Scientist: How does an antibody hold a surface that is acidic in one place, basic in another and greasy in between? That is the problem posed by this site on a bacterial HTH arsR-type domain-containing protein.

The target: MKAKLPTEVLDQIAERFRVLAEPTRLKILNVLLGGEHTVSELVEETGLNQANVSKHLGLLRSMNFVDRRKEGLYAYYSVSDPSVGTLCDIMCGRLEAHAEEQIALLGSSD

The starting Fv: VH: EVQLQESGPSLVKPSQTLSLTCSVTGVPVEKDEWNWIRKFPGNKFEYMGYITRFGKTSYNPSLKSRISFTRDTSKNQFYLKLNSVTTEDTATYYCAIRAGEIWGAGTTVTVSS VL: DVVMTQSPVSLPVSLGDQASISCRSSQSLVDSFGDNYLHWFLQKPGQSPKLLIYKASNRASGVPDRFSGSGSGTDFTFKISRVEAEDLGVYFCFQDFELPYTFGGGTKLEIK

Folding the sequences together gives this model.
């Protein structure tokens, strides 16, 4: 970053990263990147229990990573922050590039 | 408007498999979440489980080894199979959408020799 | 399992009376967004259950405003401001917060 950020902004950025730095929450976000889901659908797709899913959705909502709409008894959750998909693409791309580098190294040693 | 109707046998012998059908109109079965619920004599309800829009199922642990749900999108139906029934499975069986927003009419099943 | 304790078991009333039914859960039913996953159904004789109140306090479509629900967490109340003949039947609370979903034991609303 070319400009220095205030400490308060750095604290907020760090908290957003802390919320994302949980495999369970990443699993929920990965499912939601494929479309909106109810809590019961997230339970079945993630293998987590319903109270656990609801807790993690609350944490994700507190950082504005997910949103919900109500329809009768059910709430549908979706990714509301476009940066979630962008961050996933960046990180997956780096993991893939690293794996390709290892494969290329092994092939050249043949 | 969503409508549900249960069908199947009214009498099943002990140790047999109970098979029930829920016929759905008003919404494609693959576009929503569907439930089976039963009511025992004495006004006691038991939630049996659900099948999601994605075909994933979850069952009441008390029934887990005996129960399965399936669906047929071409007929717009979903199904209950309950294996190895006993007289304790005598109940009125209901299908429902989204944990009971709308219920079917119910079908009474007696398990008796 | 979440145990749902409903009281009274039987509630005799005169037409036009207020009726009040209590439902208690063994665990909190409120999610992190403040929604209570507690619903109220009525089953009239010979009929299937019908949803009256969802998420503790919301009336389902077509339900008269004499029906209301309140409460949060573990303690919930269902009220009828003026009982009519068509309100007679058995009322059930139901939680869909945690599997397996569970029902209260029912409250029979009947004429004195």
């Amino acid at each position: 970053m070319k400009a220095k950020l205030p400490t308060e902004v750095l604290d907020q950025i760090a908290e957003r990263f802390r919320v994302l730095a949980e495999p369970t929450r990443l699993k929920i976000l990965n499912v939601l990147l494929g479309g909106e889901h109810t809590v019961s659908e997230l339970v079945e797709e993630t293998g987590l229990n319903q109270a656990n899913v609801s807790k993690h959705l609350g944490l994700l909502r507190s950082m504005n990573f997910v949103d919900r709409r109500k329809e009768g008894l059910y709430a549908y959750y979706s990714v509301s922050d476009p940066s979630v998909g962008t961050l996933c693409d960046i990180m997956c791309g780096r993991l893939e590039a690293h794996a390709e580098e290892q494969i290329a190294l092994l092939g050249s040693s043949d | 408007e969503v409508q549900l109707q249960e069908s199947g046998p009214s009498l099943v012998k002990p140790s047999q498999t109970l098979s029930l059908t829920c016929s759905v109109t008003g919404v494609p079965v693959e576009k929503d979440e569907w439930n089976w619920i039963r009511k025992f004599p004495g006004n006691k309800f038991e939630y049996m489980g659900y099948i999601t829009r994605f075909g994933k199922t979850s069952y009441n642990p008390s029934l887990k080894s005996r129960i399965s749900f399936t669906r047929d999108t071409s007929k717009n139906q979903f199904y209950l199979k309950l294996n190895s029934v006993t007289t304790e499975d005598t109940a009125t069986y209901y299908c429902a959408i989204r944990a009971g927003e709308i219920w079917g009419a119910g079908t009474t099943v007696t398990v008796s020799s | 399992d979440v145990v749902m304790t409903q009281s009274p078991v039987s509630l005799p009333v005169s037409l036009g009376d207020q009726a009040s039914i209590s439902c208690r859960s063994s665990q909190s039913l409120v999610d992190s967004f403040g929604d209570n996953y507690l619903h109220w159904f009525l089953q009239k004789p010979g009929q299937s259950p019908k949803l009256l109140i969802y998420k503790a306090s919301n009336r389902a479509s077509g339900v008269p405003d004499r029906f209301s629900g309140s409460g949060s967490g573990t303690d919930f109340t269902f009220k009828i401001s003026r009982v009519e003949a068509e309100d007679l039947g058995v009322y059930f609370c139901f939680q869909d917060f945690e599997l397996p979903y569970t029902f209260g034991g029912g409250t029979k609303l009947e004429i004195k």

Colleague: It has to match each patch. Here VH faces the acidic helix bearing Glu41 and Glu44, VL faces Arg68 and Lys70, and both meet around Leu73 and Tyr74. Numbering is sequential along each chain, and residues without a VH or VL label are the target's. All structures and effects discussed here are computed predictions, not measurements.

Scientist: The first trial pairs VL E98P and L99A in CDR-L3, where both old residues only brush Gln50. How would you characterise the effect?

Colleague: Favourable: predicted binding improves, and this becomes the reference, the best design so far. Both new residues still only graze Gln50. Elsewhere, VL Ser32 bonds more extensively to Ser54, while some hydrogen bonds to Gln50 and Glu44 vanish. Proline may stiffen the loop, but neither substitution is isolated.

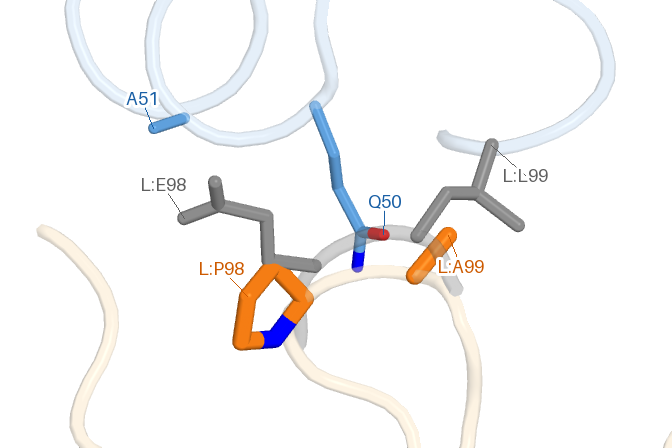
VL E98P and L99A beside Gln50 and Ala51, with old side chains gray, new ones orange and target residues blue. Here and below, any dashes link polar atoms that lie close in one sampled model; only those that persist from model to model count as bonds in the text.

Scientist: VH Tyr50 lies against Ser40 and hydrogen-bonds to Glu44; VH Glu101 touches Leu73 and bonds to its backbone. What's the likely effect of VH Y50W with E101V?

Colleague: Likely a large loss in binding, with no reliable pose. Tryptophan may crowd the site, and valine's side chain cannot hydrogen-bond; either could be responsible.

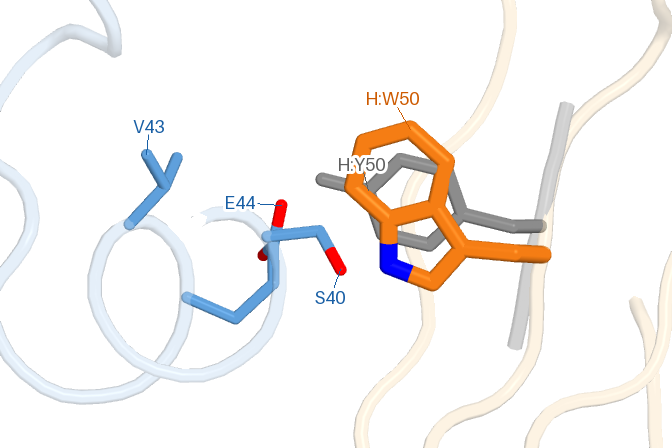
VH Y50W beside Ser40, Val43 and Glu44.

Scientist: VH Lys56 rests on Glu44 and forms a salt bridge with Glu45. Would VH K56D loosen the grip?

Colleague: Yes, its predicted grip loosens. Aspartate still touches Glu44 but puts negative charge near Glu45, probably replacing attraction with repulsion.

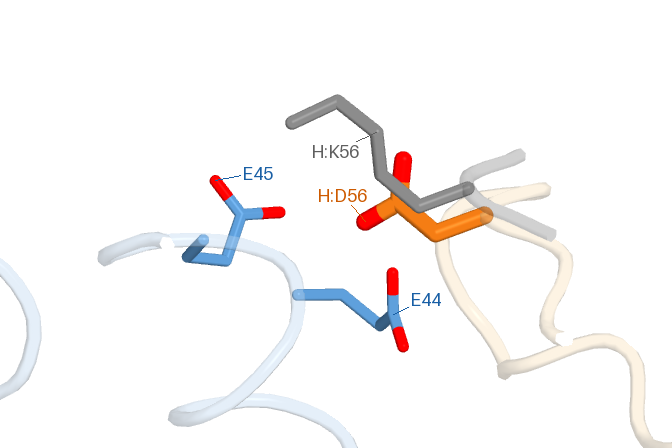
VH K56D beside Glu44 and Glu45.

Scientist: VL Ser32 hydrogen-bonds to Ser54, and framework VL Tyr54 covers Gly72 and Leu73. How do VL S32D and Y54L alter the interaction?

Colleague: They leave the modelled interaction about the same, and the reference stays. Aspartate bonds to Ser54 and the Lys55 backbone, while leucine covers what tyrosine did. Each seems an adequate stand-in, though opposing effects could cancel.

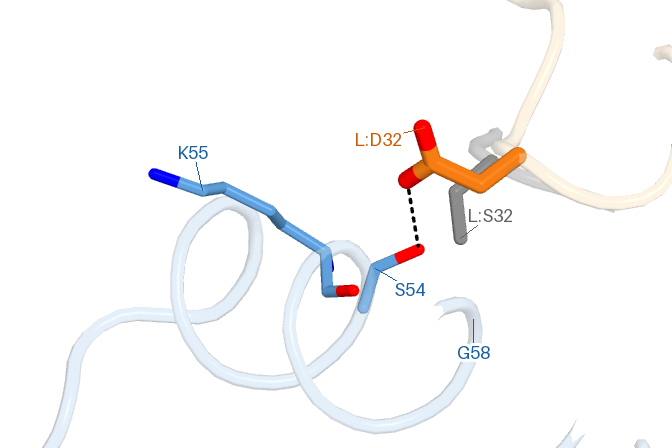
VL S32D beside Ser54, Lys55 and Gly58.

Scientist: Back to VH Tyr50, against Ser40 and Glu44. What's the verdict on VH Y50P alone?

Colleague: Strongly unfavourable, with much weaker predicted binding and no dependable pose. Proline removes the ring and hydroxyl that meet the target, and may also distort the binder's strand.

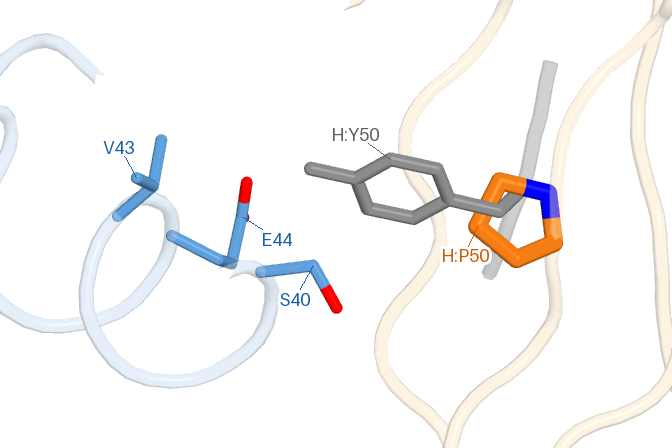
VH Y50P beside Ser40, Val43 and Glu44.

Scientist: Now VH Y50M, at that same contact, with VH R53S. The arginine pairs with Glu41 and bonds to the Glu36 backbone. How does this compare?

Colleague: It probably falls far below the reference, again without a trustworthy pose. Serine cannot form the salt bridge, so blame may be shared. Still, every VH Tyr50 replacement tried lacks its hydroxyl, suggesting that the Glu44 bond matters.

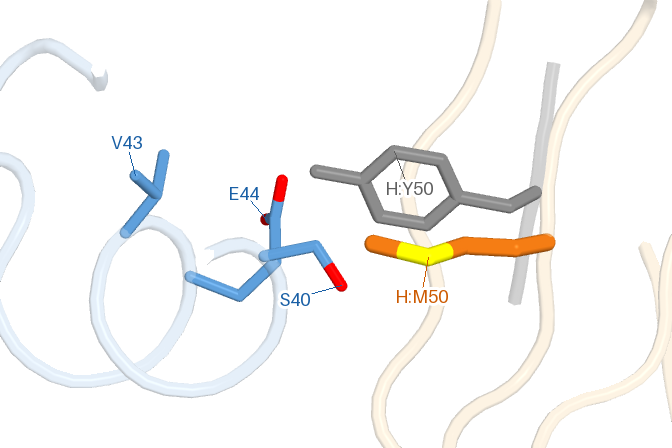
VH Y50M beside Ser40, Val43 and Glu44.

Scientist: VL Lys55, in CDR-L2, hydrogen-bonds to the Leu73 backbone. How would you characterise VL K55R?

Colleague: Favourable: computed binding improves, giving a new reference. Arginine bonds to the Gly72 backbone and lies along Lys70, while VL Tyr37 gains a bond to Arg68. Its longer reach and flat guanidinium group apparently outweigh the like charge of Lys70.

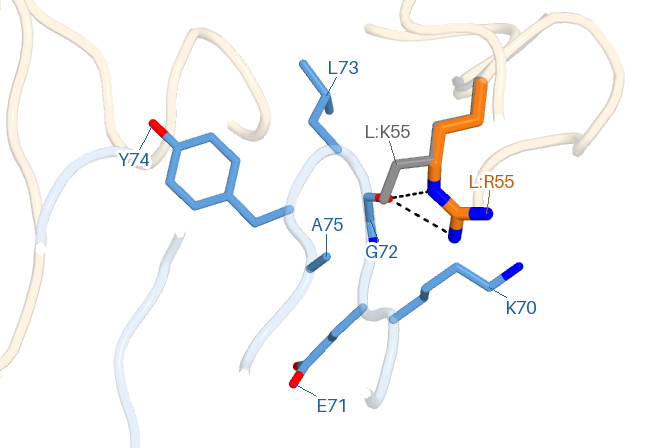
VL K55R beside target residues Lys70 through Ala75.

Scientist: VH Ala99, in CDR-H3, touches Tyr74 and bonds to it through its own backbone. VL Ser32 bonds to Ser54. What's the likely effect of VH A99L with VL S32A?

Colleague: Likely a gain in binding, and both carry forward. Leucine gives up the backbone bond but contacts Leu73 as well as Tyr74; alanine keeps only its backbone bond to Ser54. Extra hydrophobic burial is plausible, although the credit cannot be divided.

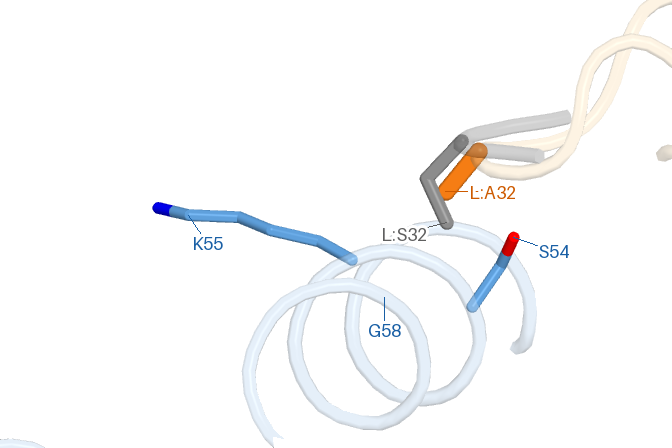
VL S32A beside Ser54, Lys55 and Gly58.

Scientist: VL Phe33 nestles among Leu57, Gly58, Arg61, Arg68 and Tyr77. Would VL F33E loosen the grip?

Colleague: No, its predicted grip stays about the same, and the reference stands. Glutamate touches just the arginines and forms a salt bridge with Arg61, which seemingly repays the lost aromatic packing.

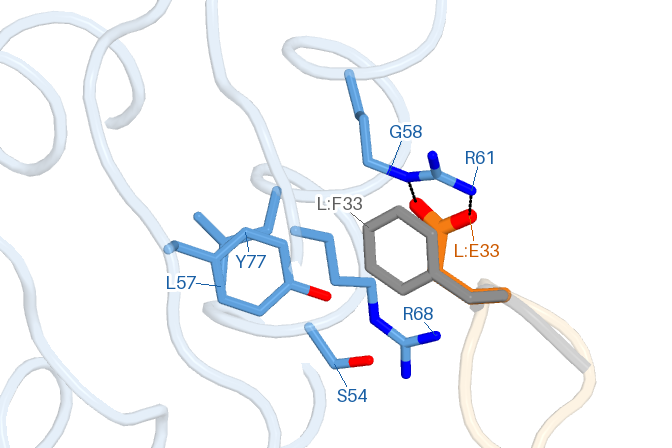
VL F33E beside Leu57, Arg61, Arg68 and Tyr77.

Scientist: VL Ala32 holds Ser54 through its backbone. How does VL A32L alter the interaction?

Colleague: The modelled interaction is diminished. Leucine loses that bond and only skims the helix, while VL Phe33 leaves Leu57 and VL Phe97 leaves Gln50 and Ala51. Its bulk probably pushes the loops away, whereas the smaller serine, alanine and aspartate fit.

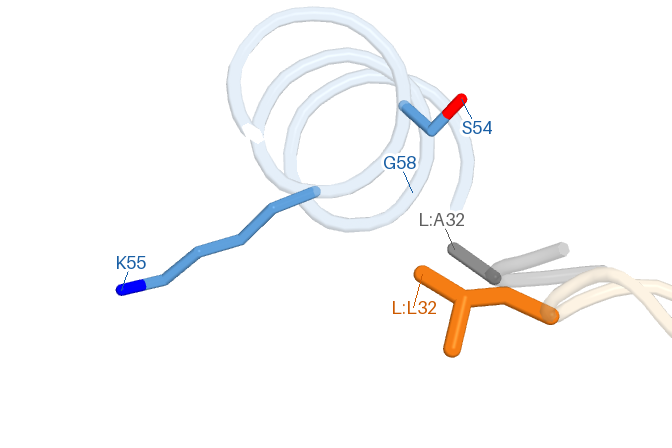
VL A32L beside Ser54, Lys55 and Gly58.

Scientist: VH Glu33 hydrogen-bonds to Ser40 and Tyr74, and the VL Asp96 backbone bonds to Gln50. What's the verdict on VH E33L with VL D96R?

Colleague: Strongly unfavourable, with far weaker predicted binding and no convincing pose. Leucine cannot satisfy those target hydroxyls, and arginine brings bulk and reversed charge. Either might explain it.

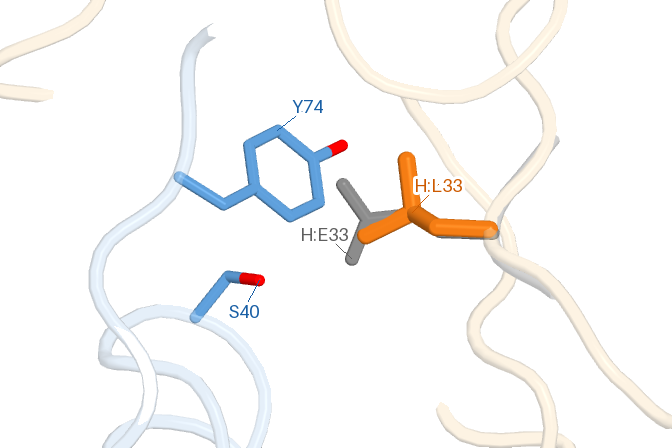
VH E33L beside Ser40 and Tyr74, with the variant laid onto the earlier design's pose.

Scientist: VH Ser58 barely reaches Glu44, and VL Phe33 sits between Leu57 and the arginines. How does VH S58Y with VL F33E compare?

Colleague: It probably matches the reference, which stays. Tyrosine hardly engages Glu44, and glutamate again appears to trade packing for a salt bridge with Arg61.

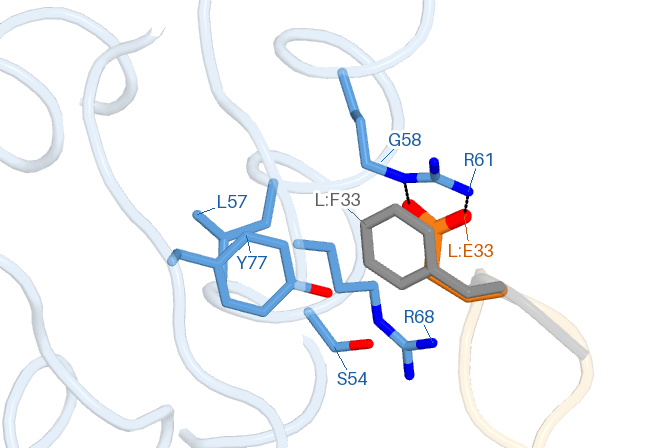
VL F33E beside Leu57, Arg61, Arg68 and Tyr77.

Scientist: VH Thr57 grazes Glu44, while VL Tyr37 hydrogen-bonds to Arg68. How would you characterise VH T57R with VL Y37S?

Colleague: Very unfavourable: predicted binding suffers greatly. Arginine still only grazes Glu44, serine makes no steady contact, and VH Leu99 loses Leu73. The tyrosine may brace this region, but the substitutions are not separated.

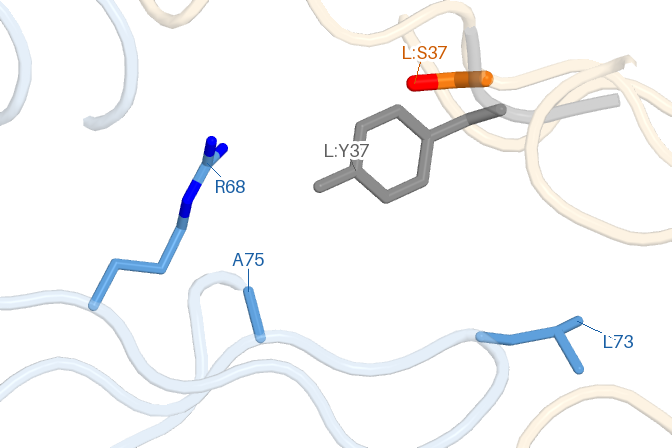
VL Y37S beside Arg68, Leu73 and Ala75.

Scientist: VH Leu99 touches Leu73 and Tyr74; VL Arg55 contacts Lys70 and Gly72. What's the likely effect of VH L99A with VL R55K?

Colleague: Likely a loss in binding. Alanine reaches only Tyr74, lysine merely skims the target's hairpin, and the VL Tyr37 bond to Arg68 disappears. That fits the earlier predicted gain from arginine, without isolating leucine's share.

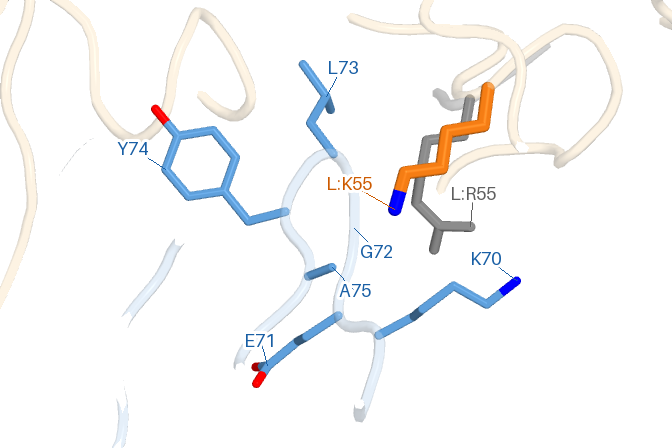
VL R55K beside target residues Lys70 through Ala75.

Scientist: With VH Ser58 just brushing Glu44, would VH S58Y alone loosen the grip?

Colleague: No, the expected grip is essentially unchanged, so serine stays. Tyrosine also just brushes Glu44, suggesting a peripheral position with room to spare.

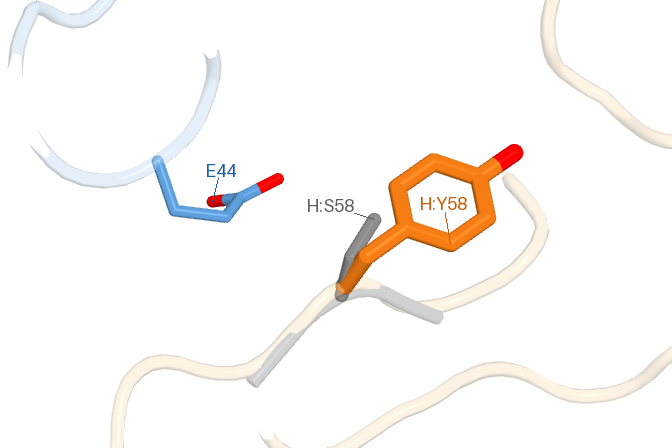
VH S58Y beside Glu44.

Scientist: VH Glu101 now simply leans on Leu73. How does VH E101A alter the interaction?

Colleague: The predicted interaction is diminished. Alanine makes no lasting contact, VH Leu99 slips off Leu73, and VL Tyr37 loses its Arg68 bond. Glutamate may help organise its neighbours, a role valine could also have missed.

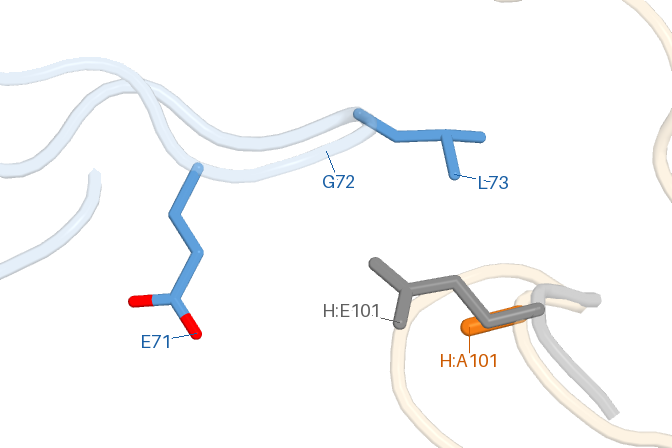
VH E101A beside Glu71, Gly72 and Leu73.

Scientist: VL Ala99 now bonds to Gln50 through its backbone. What's the verdict on VL A99G?

Colleague: Neutral, with predicted binding about unchanged. Glycine keeps that bond, so the methyl group seems dispensable. The reference stands.

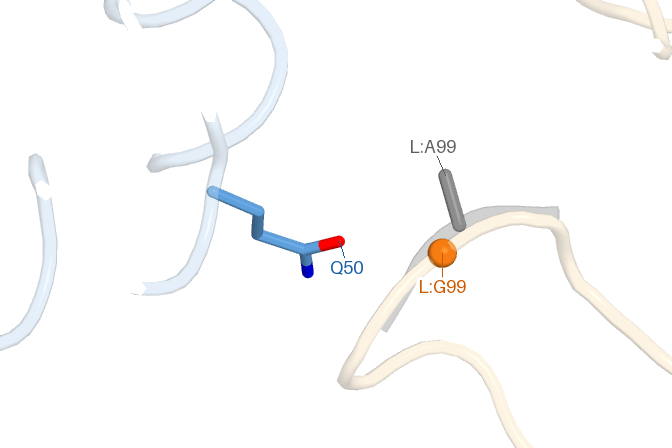
VL A99G beside Gln50.

Scientist: Which design comes out best overall?

Colleague: The one carrying VH A99L and VL S32A, K55R, E98P and L99A. It is predicted to bind far better than the start, with moderate confidence in the interface.

Its sequence: VH: EVQLQESGPSLVKPSQTLSLTCSVTGVPVEKDEWNWIRKFPGNKFEYMGYITRFGKTSYNPSLKSRISFTRDTSKNQFYLKLNSVTTEDTATYYCAIRLGEIWGAGTTVTVSS VL: DVVMTQSPVSLPVSLGDQASISCRSSQSLVDAFGDNYLHWFLQKPGQSPKLLIYRASNRASGVPDRFSGSGSGTDFTFKISRVEAEDLGVYFCFQDFPAPYTFGGGTKLEIK

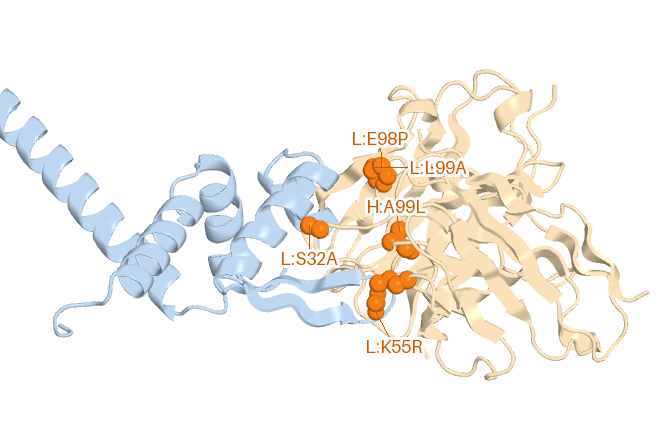
The final complex, with the target pale blue, the binder pale orange and side chains that differ from the start as orange spheres.

Scientist: So what does this target want from a binder?

Colleague: Along the acidic helix, the predictions favor tyrosine at VH 50 for Glu44 and a positive charge at VH 56 for Glu45. Around Leu73 and Tyr74, they favor glutamate at VH 101, arginine at VL 55 and probably leucine at VH 99. VH Glu33, VH Arg53, VL Tyr37 and VL Asp96 look worth keeping, though each was changed only in a pair.

Near Ser54, they favor a small residue at VL 32; near Gln50, VL Pro98 with alanine or glycine at VL 99. VL 33 accepts phenylalanine or glutamate, and VH 58 serine or tyrosine. They argue against negative charge facing Glu45, bulk at VL 32, trimming VH Glu101 and replacing VH Tyr50.